Researcher: The nanobody covers a helix and neighboring loops on an M67 family peptidase from Candidatus Marinimicrobia, a surface mixing hydrophobic and charged side chains.

The target is: MLTLNNDTSKSMQEHALATFPEECCGFLFGSFEDDKVSVEDVNIVENNHPDQKARRFLISPEDYMKAEKYADENGLTLVGVYHSHPNHPAMPSETDRLAAMPGFTYIIHSIMDGEPADVTAWELEEDRSKFRAVEIVNNEE

The starting nanobody is: QVQLQESGGGLVQAGGSLRLSCAASGNEAYYPLMGWYRQAPGKEREFVAAIRLYGVTYYADSVKGRFTISRDNAKNTVYLQMNSLKPEDTAVYYCASFIMMYWGQGTQVTVSS

A model of the two together, with the target as the first chain:
């Protein structure tokens, strides 16, 4: 189960809309509790994919390092990544699976014709063969 | 780029212990998520354990409770403490940076019955 609040949900949606028709990406920060992920903060990251930003995103090694340091400085944990699917369903691709990091949760924002559509969350199975769906719960603070 | 150097492999009897080390050098941007894969003869390479820069750990179910991953950031070194070893743990163990999937040369671990 993944918990979002309204501020983080809005930030991701605004970012995905602003970059349409290109994929956006960013980091999720928060905590783990038992089998639950709590997202408390998000940071925007520039999509560094060299040529196919409409269908791909790439986060640089330096951005991962910065995100780890940010999380530590703020008493948070880097818990995952979000990205957008312009004009495609909020379903992880084979490219998403191959790029997935151990222990990360992935949020996908679908934007269809410039309008927000589905939002989904995914975690890679232990054997890395596929993603499993994670329930998103929006909590009011 | 990053260079990864494993050490600590060897031959051990079932129930025994080994400690693997992986020293990393080069671009530190690749250090935030490091760990271990292993490959047994005739099998695909499989995930063993990973550790984040600030200590969050992940384990394959087959090694939970027996293996402990740790790191010393001052030395840029990641360790895998392997306890209660079984013949099924026999494999080449590869240190990895999970950022862009860099690999070391591997170190052989052999667990005899």
């Amino acid at each position: 189960m993944l918990t979002l609040n309204n501020d983080t949900s809005k930030s991701m949606q605004e970012h995905a809309l602003a970059t349409f028709p290109e994929e956006c990406c960013g980091f999720l920060f928060g905590s783990f509790e038992d089998d639950k992920v709590s997202v408390e903060d998000v940071n925007i990251v520039e999509n560094n994919h060299p040529d196919q930003k409409a269908r791909r995103f790439l986060i640089s090694p330096e951005d991962y390092m910065k995100a780890e340091k940010y999380a530590d400085e703020n008493g948070l944990t880097l818990v995952g990544v979000y990205h957008s699917h312009p004009n495609h369903p909020a379903m992880p691709s084979e490219t998403d699976r191959l790029a997935a990091m151990p222990g990360f949760t992935y949020i996908i924002h679908s934007i269809m014709d410039g309008e927000p559509a589905d939002v989904t969350a995914w975690e890679l199975e232990e054997d890395r063969s596929k993603f499993r769906a994670v329930e998103i719960v929006n909590n009011e603070e | 780029q990053v260079q990864l150097q494993e050490s600590g492999g060897g031959l051990v009897q079932a129930g025994g212990s080994l400690r693997l080390s992986c020293a990393a050098s080069g671009n530190e941007a690749y250090y935030p998520l490091m760990g271990w894969y292993r490959q047994a003869p005739g099998k695909e390479r499989e995930f063993v354990a990973a550790i984040r820069l600030y200590g969050v750990t992940y384990y394959a179910d087959s090694v939970k409770g027996r293996f402990t991953i740790s790191r010393d950031n001052a030395k840029n070194t990641v360790y895998l403490q392997m306890n209660s070893l079984k013949p099924e743990d026999t494999a080449v163990y590869y240190c990895a940076s999970f950022i862009m999937m860099y690999w070391g040369q591997g170190t052989q671990v052999t667990v005899s019955s």

Modeller: All structures and binding effects here are computed, not measured. Numbering runs sequentially along each chain, without an antibody scheme.

Researcher: What does R52Q+F98L do? Binder Arg52, in CDR2, forms a salt bridge with target Glu68 and hydrogen-bonds to the Leu78 backbone. Phe98, in CDR3, rests on target Pro102.

Modeller: Predicted binding is weaker, and no reliable pose emerges. Losing the salt bridge may matter, but the mutations are not separated.

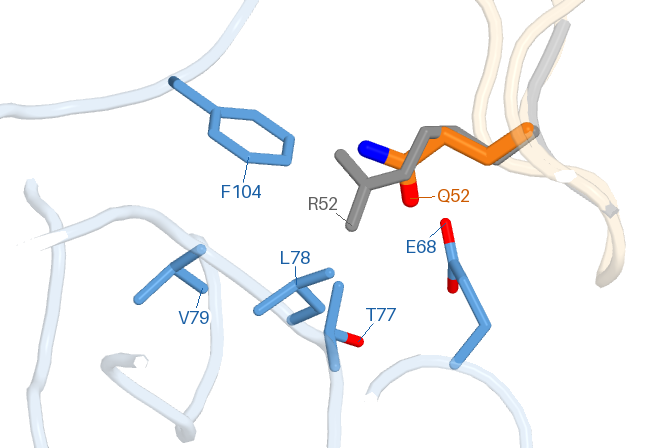
R52Q overlaid on the earlier pose near target Glu68 and Leu78, with the old side chain gray, the new orange and target residues blue. Only one of the repeated predictions is pictured each time, with dashes for its possible hydrogen bonds; only those that persist from model to model count as bonds in the text.

Researcher: And A29V+Y54F? Ala29, in CDR1, touches target Pro61 and Glu62; Tyr54, in CDR2, meets target Glu68 and Asp72.

Modeller: Predicted binding is essentially unchanged, so the start remains our reference, the best design so far. Both replacements keep those contacts, suggesting the hydroxyl contributes little.

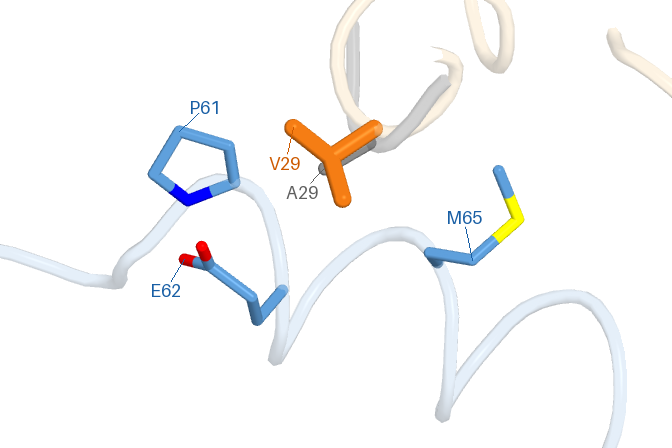
A29V beside target Pro61, Glu62 and Met65.

Researcher: What about P32V+L33I in CDR1? Pro32 contacts target Met65, and Leu33 target Met101 and Pro102.

Modeller: Predicted binding is much stronger, and this candidate becomes the reference. Val32 reaches target Tyr64, Met65 and Glu68, while Ile33 meets Met101 and Phe104. Binder Asn27 also gains a hydrogen bond to target Glu62. Together, the beta-branched side chains probably fit better between helix and loop.

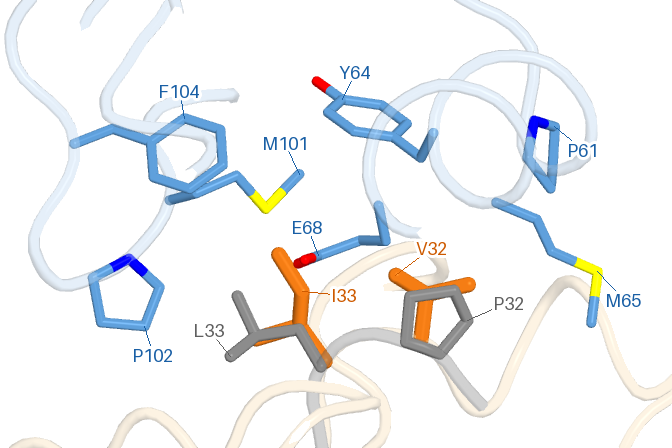
P32V+L33I among target Tyr64, Met65, Met101 and Phe104.

Researcher: How does E28H+I99Y fare? Glu28, in CDR1, lies against target Met65; Ile99, in CDR3, against target Pro61, Tyr64 and Met101.

Modeller: It is computed to be highly unfavorable. His28 only grazes Met65, although Tyr99 keeps its neighbors and hydrogen-bonds to the backbone of target Ile59. Lost packing or the ring's bulk may outweigh that bond.

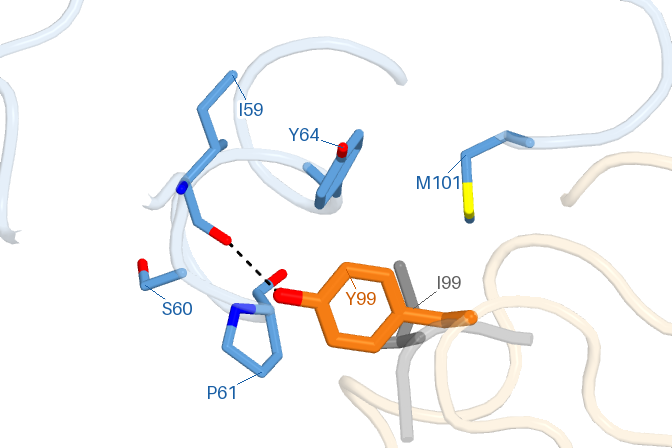
I99Y beside target Ile59, Pro61 and Tyr64.

Researcher: And L53F+Y58N in CDR2? Leu53 now touches target Glu68, and Tyr58 target Pro102 and Gly103.

Modeller: This candidate is superior by the score, and both mutations carry forward. Phe53 settles against target Met65, while Asn58 makes only faint contact. Aromatic packing on methionine could explain the gain, though neither mutation is isolated.

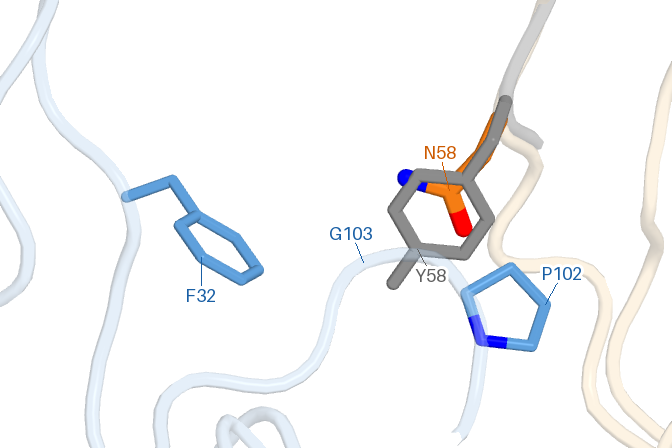
Y58N near target Pro102 and Gly103.

Researcher: What follows from Y54F+N58D? Binder Tyr54 lies along target Glu68, Lys69 and Asp72, and Asn58 skims target Pro102 and Gly103.

Modeller: The pair is predicted to destabilize the complex greatly. Phe54 keeps its contacts and Asp58 gains a hydrogen bond to the Gly103 backbone, so contacts do not explain it. Partly burying a new charge may be costly.

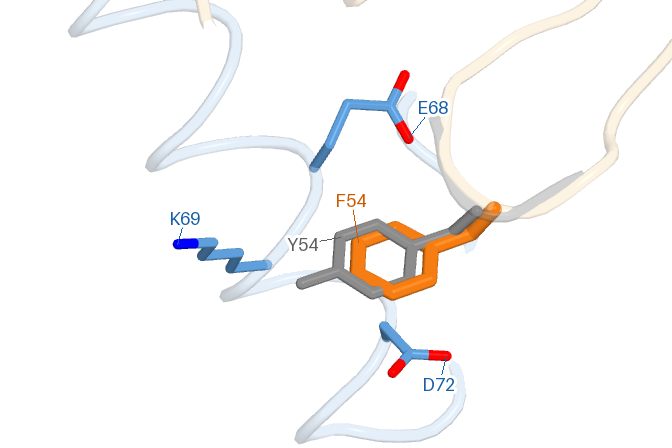
Y54F alongside target Glu68, Lys69 and Asp72.

Researcher: Consider I33L+Y54P. Binder Ile33 sits on target Met101 and Phe104, with Tyr54 on the helix as before.

Modeller: By the model, it is far less likely to bind, and its placement is uncertain. Proline removes the ring and may distort CDR2; leucine may also undo some of the earlier gain.

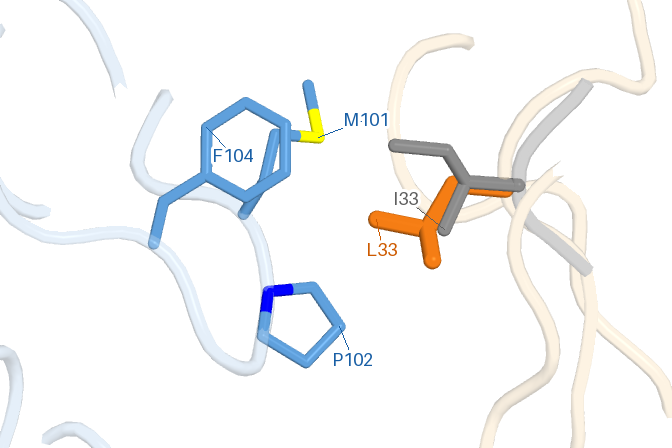
I33L overlaid on the earlier pose near target Met101, Pro102 and Phe104.

Researcher: What about Y30D+Y31L+F53L+Y54F? In CDR1, Tyr30 touches target Pro61 and Tyr31 has no lasting contact. Binder Phe53 meets target Met65, and Tyr54 target Glu68, Lys69 and Asp72.

Modeller: The combination is predicted to stabilize the complex and becomes the reference. Asp30 and Leu53 only brush their partners, Leu31 stays unengaged, and Phe54 keeps its contacts. Binder Ala29 gains target Met65, and binder Met100 gains Pro61, though some other contacts disappear. Smaller side chains may let the loops resettle, but no single mutation earns the credit.

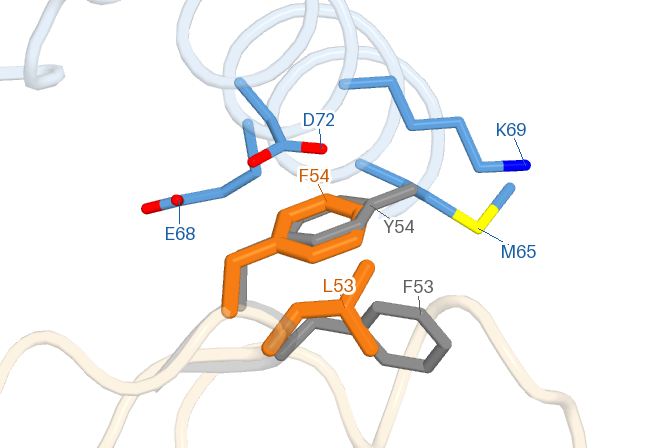
F53L+Y54F near target Met65, Glu68, Lys69 and Asp72.

Researcher: And D30Y+I33Y? Binder Asp30 grazes target Pro61, while Ile33 contacts target Met101 and Phe104.

Modeller: The candidate is inferior by the score. Tyr30 regains Pro61, and Tyr33 adds target Tyr64 and a hydrogen bond to Glu68. However, binder Ala29 and Met100 lose their recent gains, suggesting the rings shift the fit.

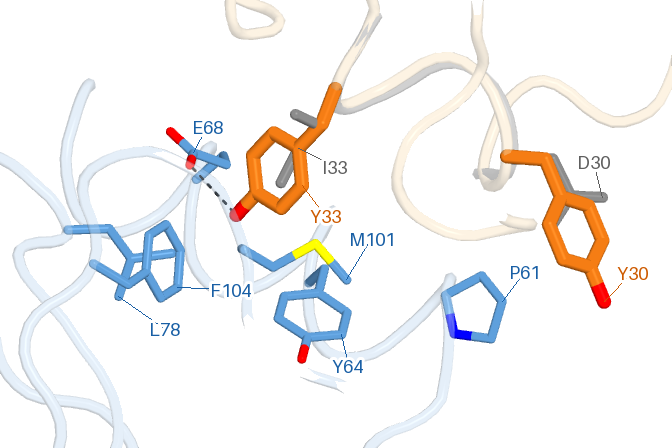
D30Y+I33Y among target Pro61, Tyr64, Glu68 and Met101.

Researcher: Suppose it is D30Y+R52S instead, with binder Asp30 near target Pro61 and Arg52 holding target Glu68, Leu78 and Phe104?

Modeller: Predicted binding is much weaker, with no dependable pose. Serine has neither arginine's reach nor its charge, a plausible cause.

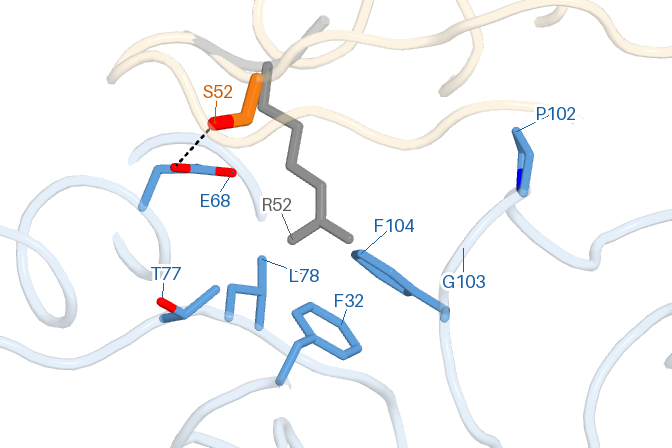
R52S overlaid on the earlier pose near target Glu68, Leu78 and Phe104.

Researcher: What of R52F+I99M? Binder Arg52 has those same partners, and Ile99 touches target Pro61, Tyr64 and Met101.

Modeller: This is computed to be strongly unfavorable, and the nanobody cannot be placed confidently. Phenylalanine offers bulk without the polar bonds, and flexible methionine may fit less snugly.

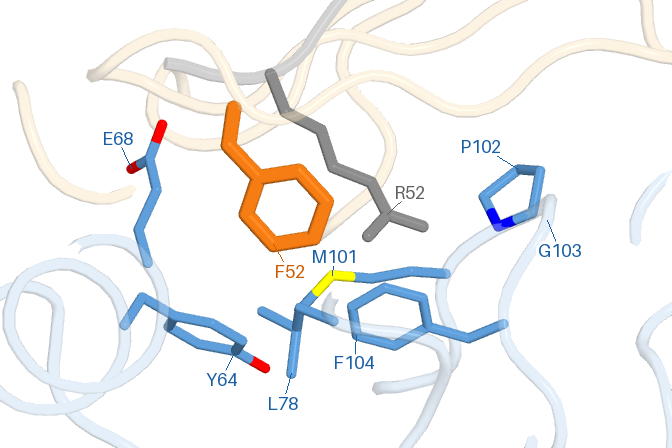
R52F overlaid on the earlier pose near target Glu68 and Phe104.

Researcher: And I33V+N58G? Binder Ile33 spans target Met101 and Phe104; Asn58 lightly touches target Pro102 and Gly103.

Modeller: By the score, it is far inferior. Val33 keeps only Met101, and Gly58 has no persistent contact. Valine seems too short to reach Phe104, and glycine may loosen the backbone.

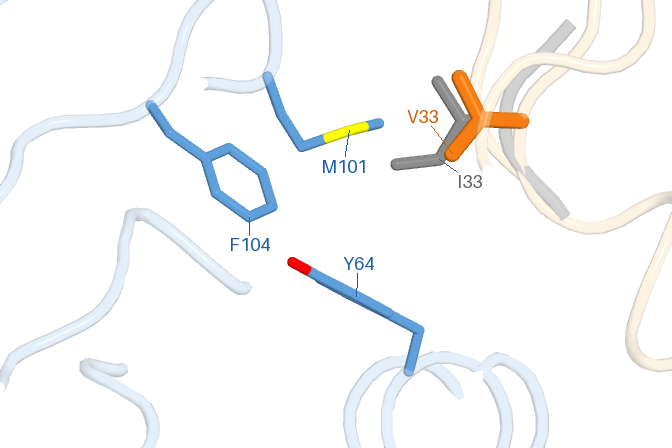
I33V beside target Tyr64, Met101 and Phe104.

Researcher: How about I33F+F98Y, with binder Ile33 on that same pair and Phe98 on target Pro102?

Modeller: Predicted binding is about equal, so the reference stays. Phe33 adds target Tyr64 and Glu68, and Tyr98 adds Met101. Both rings appear tolerated, but extra contacts bring no evident advantage.

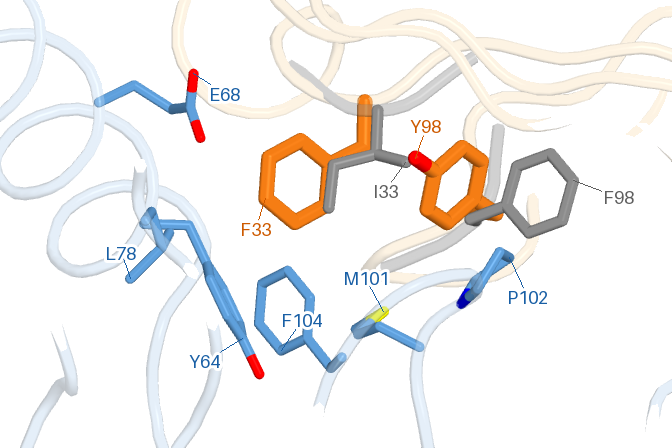
I33F+F98Y among target Tyr64, Glu68, Met101 and Pro102.

Researcher: What happens with I33S+I99S? Both binder isoleucines touch target Met101, with Ile33 also on Phe104 and Ile99 on Pro61 and Tyr64.

Modeller: The model makes this candidate much less likely to bind. The serines scarcely reach the target. Lost hydrophobic packing probably outweighs a new salt bridge between binder Glu28 and target Lys69.

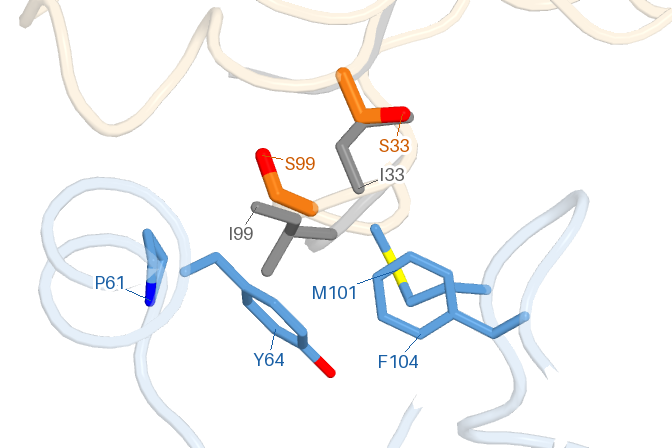
I33S+I99S near target Pro61, Tyr64, Met101 and Phe104.

Researcher: And E28I+R52K+F54H+M100F? Binder Glu28 touches target Met65, Arg52 bonds to Glu68 and Leu78, Phe54 lines the helix, and Met100 meets Pro61.

Modeller: Together they are predicted to destabilize the complex severely, leaving no trustworthy pose. Lysine keeps the charge but may miss arginine's hydrogen-bond geometry, although any of the four could contribute.

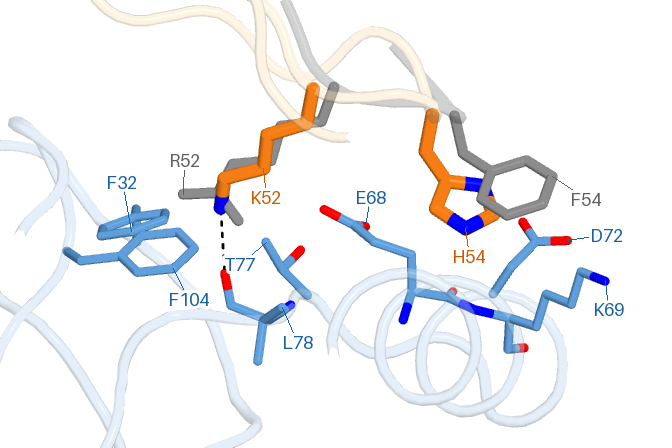
R52K+F54H overlaid on the earlier pose near target Glu68, Asp72 and Leu78.

Researcher: What about I33F+F98Q? Binder Ile33 contacts target Met101 and Phe104, and Phe98 target Pro102.

Modeller: Predicted binding is weaker. Phe33 again adds target Tyr64 and Glu68, but Gln98 moves to Pro61, and binder Ala50 also loses Pro102. Since I33F+F98Y is neutral, the difference points to position 98, probably to losing a ring against proline.

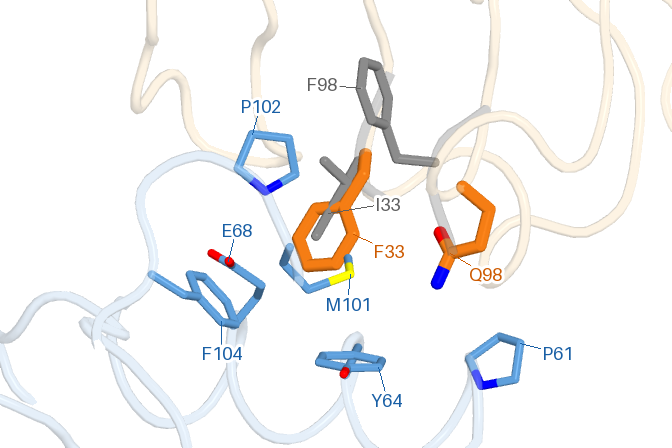
I33F+F98Q among target Pro61, Met101, Pro102 and Phe104.

Researcher: Which design comes out best overall?

Modeller: The one carrying Y30D+Y31L+P32V+L33I+Y54F+Y58N, with Leu53 restored. Its predicted binding is much stronger than the start's, and its interface is modelled confidently.

Its sequence is: QVQLQESGGGLVQAGGSLRLSCAASGNEADLVIMGWYRQAPGKEREFVAAIRLFGVTNYADSVKGRFTISRDNAKNTVYLQMNSLKPEDTAVYYCASFIMMYWGQGTQVTVSS

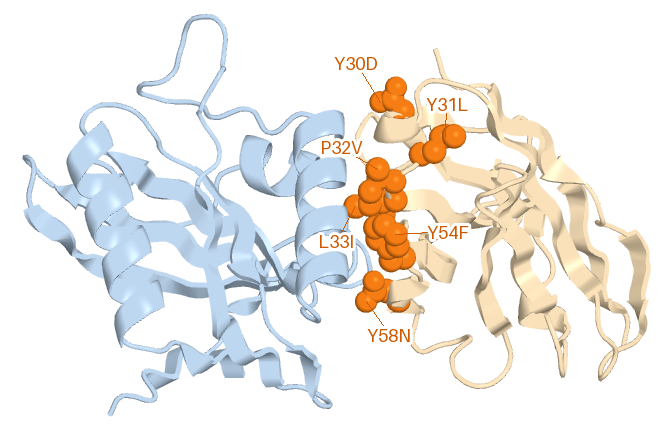
The final complex, with the target pale blue, the binder pale orange and side chains differing from the start as orange spheres.

Researcher: So what does this target want from a binder?

Modeller: The predictions favor hydrophobic cover for target Pro61, Tyr64, Met65, Met101 and Phe104, supplied by binder Val32, Ile33 and Ile99. They favor an aromatic residue at binder position 98 against target Pro102, and Phe or Tyr at 54 along the helix. They also favor keeping binder Arg52 for target Glu68 and the Leu78 backbone: every candidate replacing it loses a reliable pose, though each carries other mutations.

Judging mostly from combined mutations, the binder should avoid small side chains at 33 and 99, tyrosine at 99, proline at 54, glutamine at 98, and aspartate or glycine at 58. Extra hydrogen bonds alone do not ensure stronger predicted binding.